# Substitutions in an antibody Fv against a SKINT9-like protein

The target is selection and upkeep of intraepithelial T-cells protein 9-like, from Marmotini.

Target sequence (residues cited without a prefix): MEILTSAIGTDIQISVQVSDTEGLLVECDSGGWFPQAEMTWRDSSGNTIPHSSKYYSQDGTGLLHLKMSVLLKNSTHGPVTCCFYNPATGQEKRAGIVIS

Starting Fv (heavy chain H: and light chain L:, each numbered sequentially): VH: EVQLVESGGGLVKPGGSLRLSCAASGYDFDYYDMHWVRQAPGKGLEWIGYILPYFGNTHYNEKFKTRFTISVDKAKNSAYLQMNSLRAEDTAVYYCTRDLGTRPVFLYWGQGTLVTVSS VL: DIQMTQSPSSLSASVGDRVTITCRASEDISNELAWYQQKPGKVPKLLIYDASKLFTGVPSRFSGTGSGTDYTLTISSLQPEDVATYFCQQYLNSPWTFGQGTKLEIK

Predicted complex (target, then binder):
Amino acid sequence: MEILTSAIGTDIQISVQVSDTEGLLVECDSGGWFPQAEMTWRDSSGNTIPHSSKYYSQDGTGLLHLKMSVLLKNSTHGPVTCCFYNPATGQEKRAGIVIS
Amino acid sequence: EVQLVESGGGLVKPGGSLRLSCAASGYDFDYYDMHWVRQAPGKGLEWIGYILPYFGNTHYNEKFKTRFTISVDKAKNSAYLQMNSLRAEDTAVYYCTRDLGTRPVFLYWGQGTLVTVSS
Amino acid sequence: DIQMTQSPSSLSASVGDRVTITCRASEDISNELAWYQQKPGKVPKLLIYDASKLFTGVPSRFSGTGSGTDYTLTISSLQPEDVATYFCQQYLNSPWTFGQGTKLEIK
């Protein structure tokens, strides 16, 4: 499996791990949210992808740090994107990665 | 303020070609999907496809894939719809639209440009 | 492709009436449904997403309900400015598909 990474957006961290279940665990990480933002992964067809795990934690200033991962199978093609949206404030962020 | 402005519509004969343009401003053009959606006069909406400018990847409604091509010029913050082999049923107002990001729901719309395909 | 069927195709109602418009999907779309308003001569405007979430700035008289294949848009007290055509859209799977629209008029 070849990994070609490219990121869009700022203040979002994307990490990639090889999973024991024959795929890639891709994790999207963003802080500074309040209240809790909506977060999704989308595939190259624009469809949302079910997440493997999601968690959040509150920092010392009361802002939320959000993290969500997906397991990408070996058949995944094209970009996948991680999107954050706060309906209360309208704040939005997006980052993406290409796995080849 | 997000603004989308389509241009390039007009009258064309069946079998002809036409290229539509969408000039975008007020957001980071490269980072968000740009969609094309059309509406025949007095009818509903039909999704054509999108491009994510940063990566250049496209995805199409299979109905249009062989005749329509979406592209971008990132330096001009512009998207394009190349339409070939036009038919009378392609007569519609064509919109560019940017989705919400977290869902493929269409938040920002241009004013639309009319394409008329007639003998 | 997931087909979306709206009903009714048109209706007339009086100011103050409760109005309902329905949308049926050809398969379960798991609340991945949006509603749009298109006033005459204007572009579509997002009202509701995720079946029931009101988009920022949309009047509270609009609400969405439903699950599975059956979804409803409700206007609790019709206002004159609500004259429009209303569309549903599914976004569970591409191609994204829309209902044919419901034209709403004031008596």

All structures and outcomes here are computed predictions that have not been checked by measurement.

## Candidate 1

For this binder, H:D33->N is predicted to hinder binding. In CDR-H1, H:D33 forms salt bridges with R42 and R94, both on target strands. Asparagine has a similar shape but no charge and only grazes them, while H:Y31 loses its packing against G9. The arginine pair apparently needs an acidic partner.

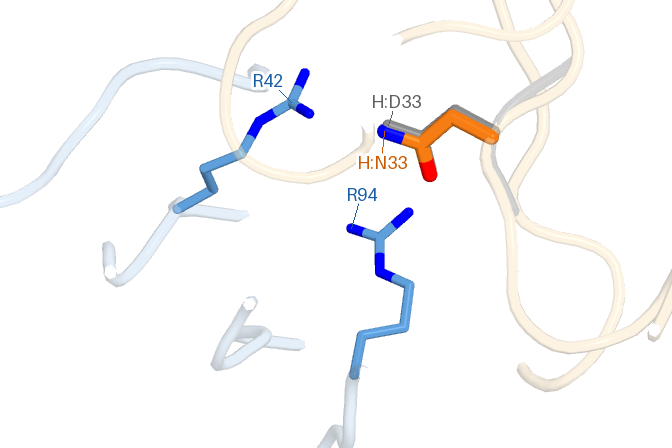
H:D33->N beside R42 and R94, with the old side chain gray, the new one orange and target residues blue. These views use one predicted model apiece and draw its polar contacts as dashes; the text goes by what most predictions agree on, which may be fewer bonds.

## Candidate 2

With H:D33->Q, H:L52->S, L:Y49->L and L:T56->Y, the predicted verdict is much worse binding. No reliable pose emerges. Glutamine again removes the charge facing the arginines, and leucine cannot reproduce the hydrogen bond from framework residue L:Y49 to E38. Either could contribute, as could the other substitutions.

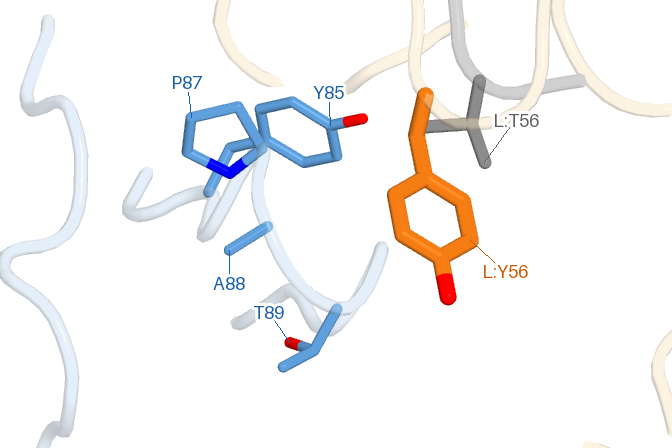
L:T56->Y near Y85, P87, A88 and T89.

## Candidate 3

The model says H:D99->N greatly weakens the interface. This CDR-H3 aspartate gives R42 a second salt bridge. Neutralizing it alone leaves the Fv without a convincing placement, which suggests that this charge pair anchors the complex.

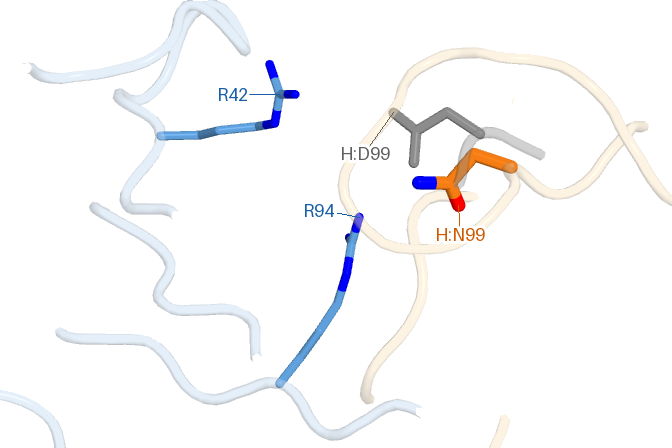
H:D99->N with R42 and R94.

## Candidate 4

The affinity expected from H:D33->Q, H:Y54->F, H:L100->H and L:L92->H falls far below the baseline's. The pose is unresolved. Besides neutralizing H:D33, this set removes the H:Y54 hydroxyl that bonds to the A7 backbone and puts a more polar residue where H:L100 rested against Y85. We cannot separate these effects.

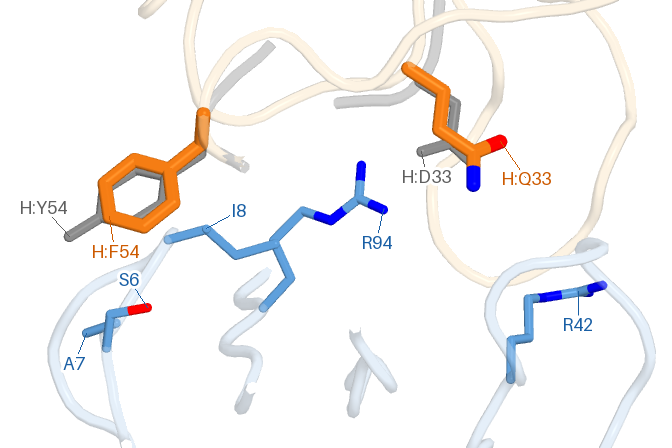
H:Y54->F and H:D33->Q with S6, A7, I8, R42 and R94.

## Candidate 5

H:R103->D, L:K53->A and L:F55->W bring predicted binding down from the baseline. H:R103 and L:K53 both formed salt bridges with E38. Now the alanine makes no stable contact, and the aspartate sets a negative charge beside the glutamate. L:W55 packs against Y85 where phenylalanine hardly reached, but that seems too little to compensate.

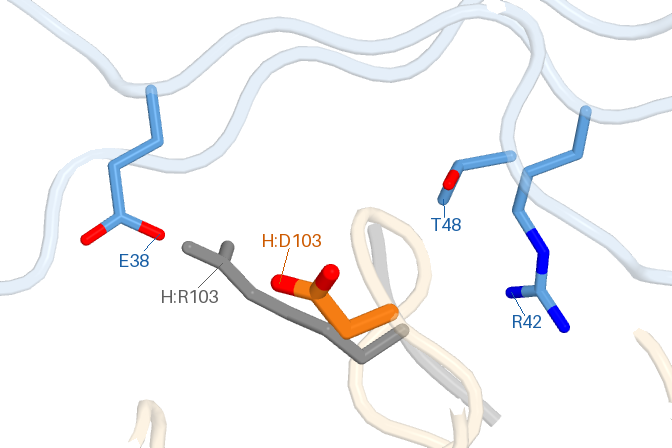
H:R103->D with E38, R42 and T48.

## Candidate 6

Together, H:Y32->S, H:D99->T and H:G101->D are expected to hinder binding severely. There is no dependable pose to inspect. Serine gives up the ring that lay against E92 and R94, and aspartate adds charge where glycine bonded to R42 through its backbone. Given candidate 3, losing H:D99 could be explanation enough.

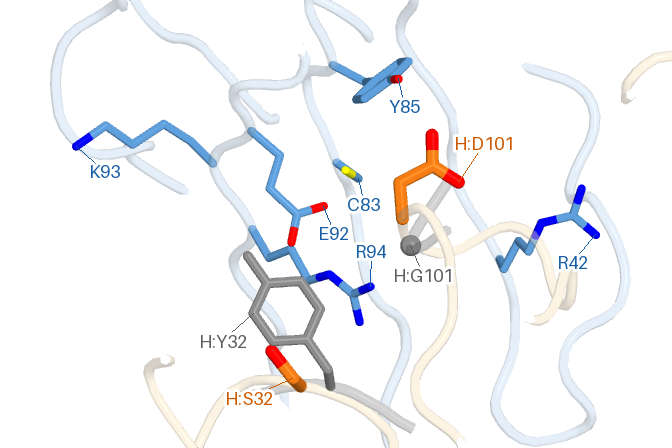
H:G101->D and H:Y32->S with R42, C83, Y85, E92 and R94.

## Candidate 7

For H:R98->N, H:R103->W, L:N93->L and L:W96->T, the computed verdict is sharply worsened binding. The docking becomes uncertain. Two charge pairs are removed at once, H:R98 with E92 and H:R103 with E38, along with the tryptophan ring covering loop residues G46 and N47. The cost is plausibly cumulative.

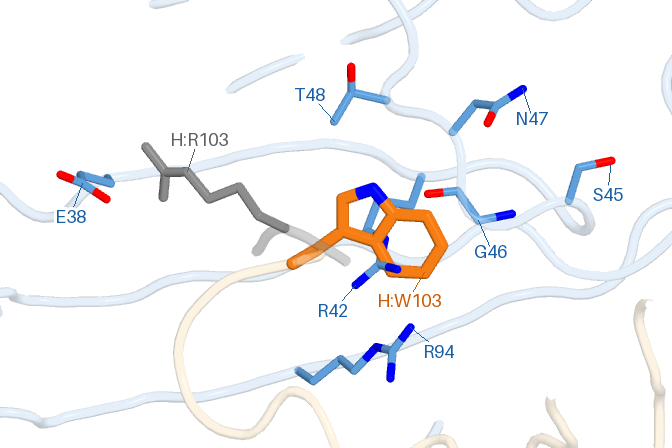
H:R103->W, overlaid on the baseline pose, with E38, R42 and T48.

## Candidate 8

According to the model, H:Y54->F, H:V105->L and L:W96->Y weaken the interface considerably. These look conservative, yet no trustworthy pose remains. The hydrogen bond to A7 loses its hydroxyl, and a smaller ring replaces L:W96. H:V105 has no persistent target contact, so any effect there may be indirect.

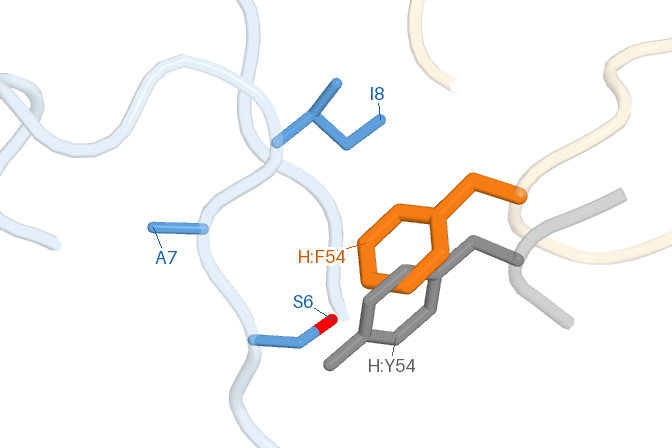
H:Y54->F beside S6, A7 and I8.

## Candidate 9

The predicted affinity with H:Y31->I exceeds the baseline's. In CDR-H1, tyrosine packed against I8 and G9. Isoleucine keeps the backbone hydrogen bond to R94 and packs on that arginine instead. A compact, branched side chain probably suits the aliphatic stem of R94. This becomes the baseline.

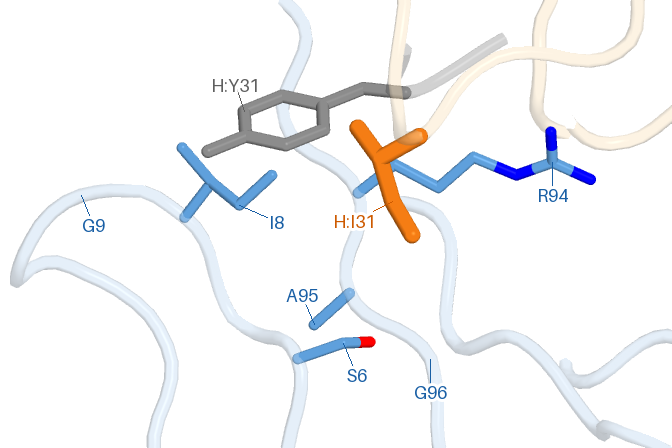
H:Y31->I with I8, G9 and R94.

## Candidate 10

H:H59->Y, H:D99->E and L:K53->Q send computed binding far below the baseline. H:Y59 still rests on S45, but L:Q53 loses the link to E38. H:E99 reaches both R42 and R94, while H:D33 loses its bridge to R42 and H:Y50 its bond to the G46 backbone. The longer acid may upset the arginine network, though it is not tested alone.

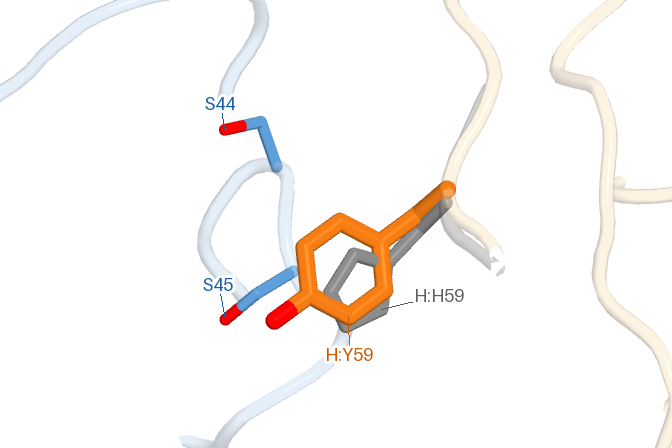
H:H59->Y beside S44 and S45.

## Candidate 11

For this binder, H:Y50->Q, H:H59->M, L:S94->Y and L:W96->Q are predicted to hinder binding greatly. All four positions face the loop from S44 to N47, where H:Y50 bonded to the backbone and H:H59 and L:W96 supplied packing. Remodelling so much of this surface leaves no credible pose and no identifiable culprit.

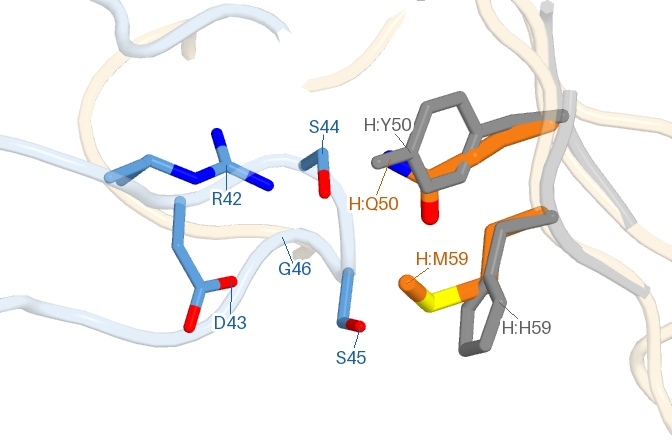
H:Y50->Q and H:H59->M, overlaid on the baseline pose, with S44, S45 and G46.

## Candidate 12

The modelled verdict on H:F55->L, H:R103->N and H:P104->T is much poorer binding. The Fv finds no well-defined position. In CDR-H2, H:F55 covered a largely hydrophobic patch including P79, G96, I97 and V98, which leucine may fill less well. CDR-H3 also loses its charge opposite E38 and the proline lying against R42.

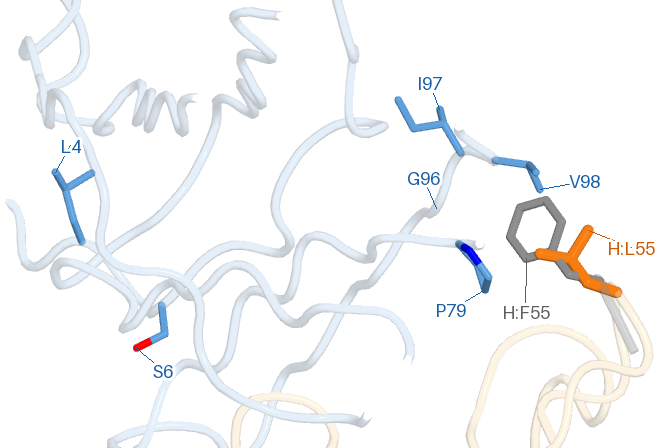
H:F55->L with L4, S6, P79, G96, I97 and V98.

## Candidate 13

The model says H:Y32->K, H:H59->T and H:G101->I strengthen the interface. H:I101 keeps glycine's backbone bond to R42 and adds packing on C83, E92 and R94, apparently filling unused space over the strands. H:K32 leaves R94 but gains a salt bridge with E92, and H:T59 stays against S45.

Elsewhere, H:L52 settles on R94, H:T102 packs on T40 and H:N57 bonds to the S44 backbone, while H:I31 loses its packing on R94 and H:F55 on I97. Credit belongs to the set, and all three substitutions carry forward.

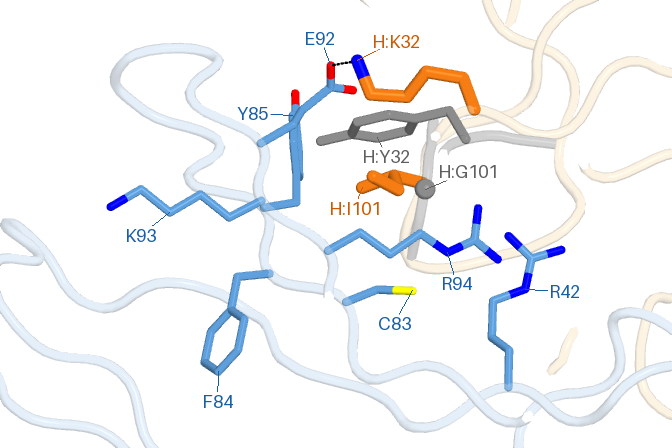
H:G101->I and H:Y32->K with R42, C83, E92 and R94.

## Candidate 14

The expected affinity with H:K32->Y, H:Y50->S, L:N93->G and L:S94->T surpasses the baseline's. The restored H:Y32 replaces the salt bridge to E92 with a hydrogen bond, and H:I31 regains its packing on R94. However, H:S50 abandons tyrosine's contacts with S44, S45 and G46, L:T94 loses the backbone bond to N47, and L:G93 remains peripheral. The contacts do not readily explain the gain, but those loop bonds appear dispensable here. All four substitutions enter the baseline.

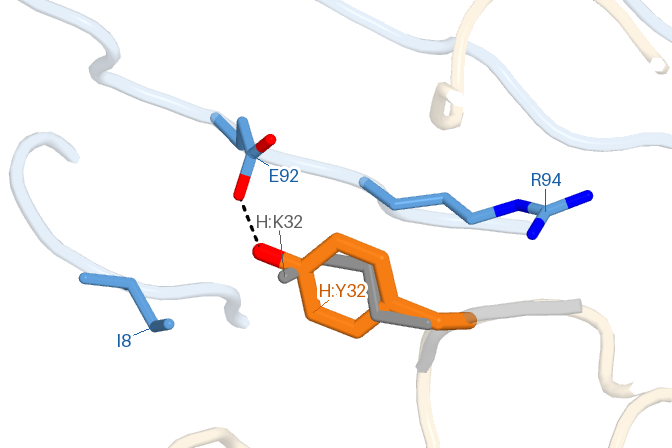
H:K32->Y with I8, E92 and R94.

## Candidate 15

H:T59->H, H:I101->L and L:F55->H lower predicted binding relative to the baseline. Each keeps its predecessor's partners, with L:H55 still only skimming Y85, although H:I31 again loses its packing on R94. A subtle difference in shape may matter, but the contacts do not identify the cause.

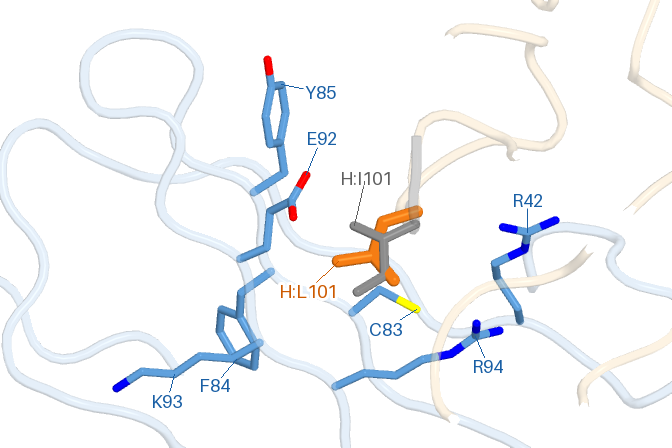
H:I101->L with R42, C83, E92 and R94.

## Candidate 16

On its own, H:I101->E is predicted to hinder binding severely. Glutamate keeps the bond to R42 and adds hydrogen bonds with R94 and the F84 backbone, but brings its charge close to E92. H:D33 loses its bridge to R42, H:Y32 its bond to E92, and H:I31 its packing on R94. Repulsion and a disturbed network probably outweigh the new bonds and some added packing by H:Y32 and H:F55.

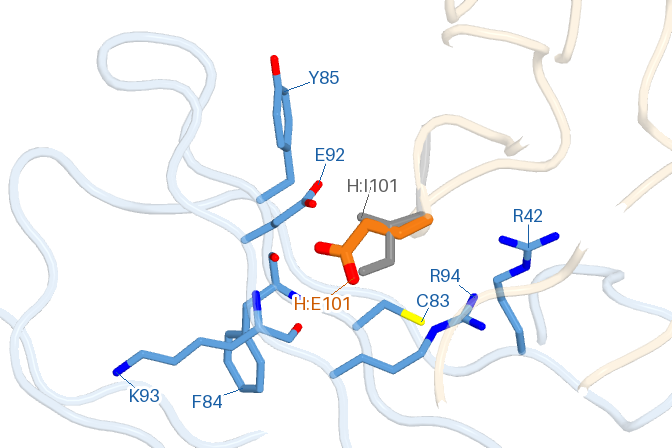
H:I101->E with R42, C83, F84, E92 and R94.

## The resulting design

Candidate 14 is the best overall, with a confidently modelled interface and predicted binding far better than the start. It carries H:Y31->I, H:Y50->S, H:H59->T, H:G101->I, L:N93->G and L:S94->T.

Final sequence: VH: EVQLVESGGGLVKPGGSLRLSCAASGYDFDIYDMHWVRQAPGKGLEWIGSILPYFGNTTYNEKFKTRFTISVDKAKNSAYLQMNSLRAEDTAVYYCTRDLITRPVFLYWGQGTLVTVSS VL: DIQMTQSPSSLSASVGDRVTITCRASEDISNELAWYQQKPGKVPKLLIYDASKLFTGVPSRFSGTGSGTDYTLTISSLQPEDVATYFCQQYLGTPWTFGQGTKLEIK

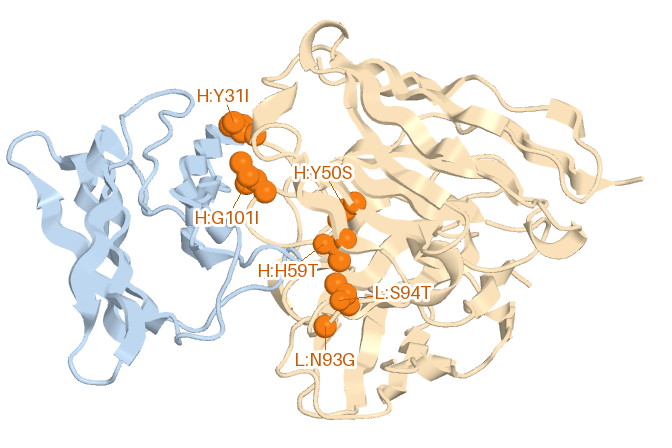
The final complex, with the target pale blue, the binder pale orange and side chains differing from the start as orange spheres.

## What the target wants

The predictions favor matching the charges on the target's strands. The clearest needs are H:D33 against R42 and R94, and H:D99 against R42, since neutralizing either alone is costly. On evidence from combined substitutions, they also favor basic H:R103 and L:K53 opposite E38, and H:R98 opposite E92.

Around these pairs, they favor hydrophobic packing: H:I31 on R94, H:I101 over C83, E92 and R94, and H:L100 on Y85. Aromatic H:F55 on P79, G96 and V98 and L:W96 on G46 and N47 seem worth keeping, though neither is tested alone. Small polar residues suffice at H:50 and H:59 in the final combination.

The predictions argue against removing either aspartate's charge, or placing an acid at H:101 beside E92 or, less certainly, at H:103 beside E38. Extra hydrogen bonds appear to be a poor trade when they disturb the existing charge network.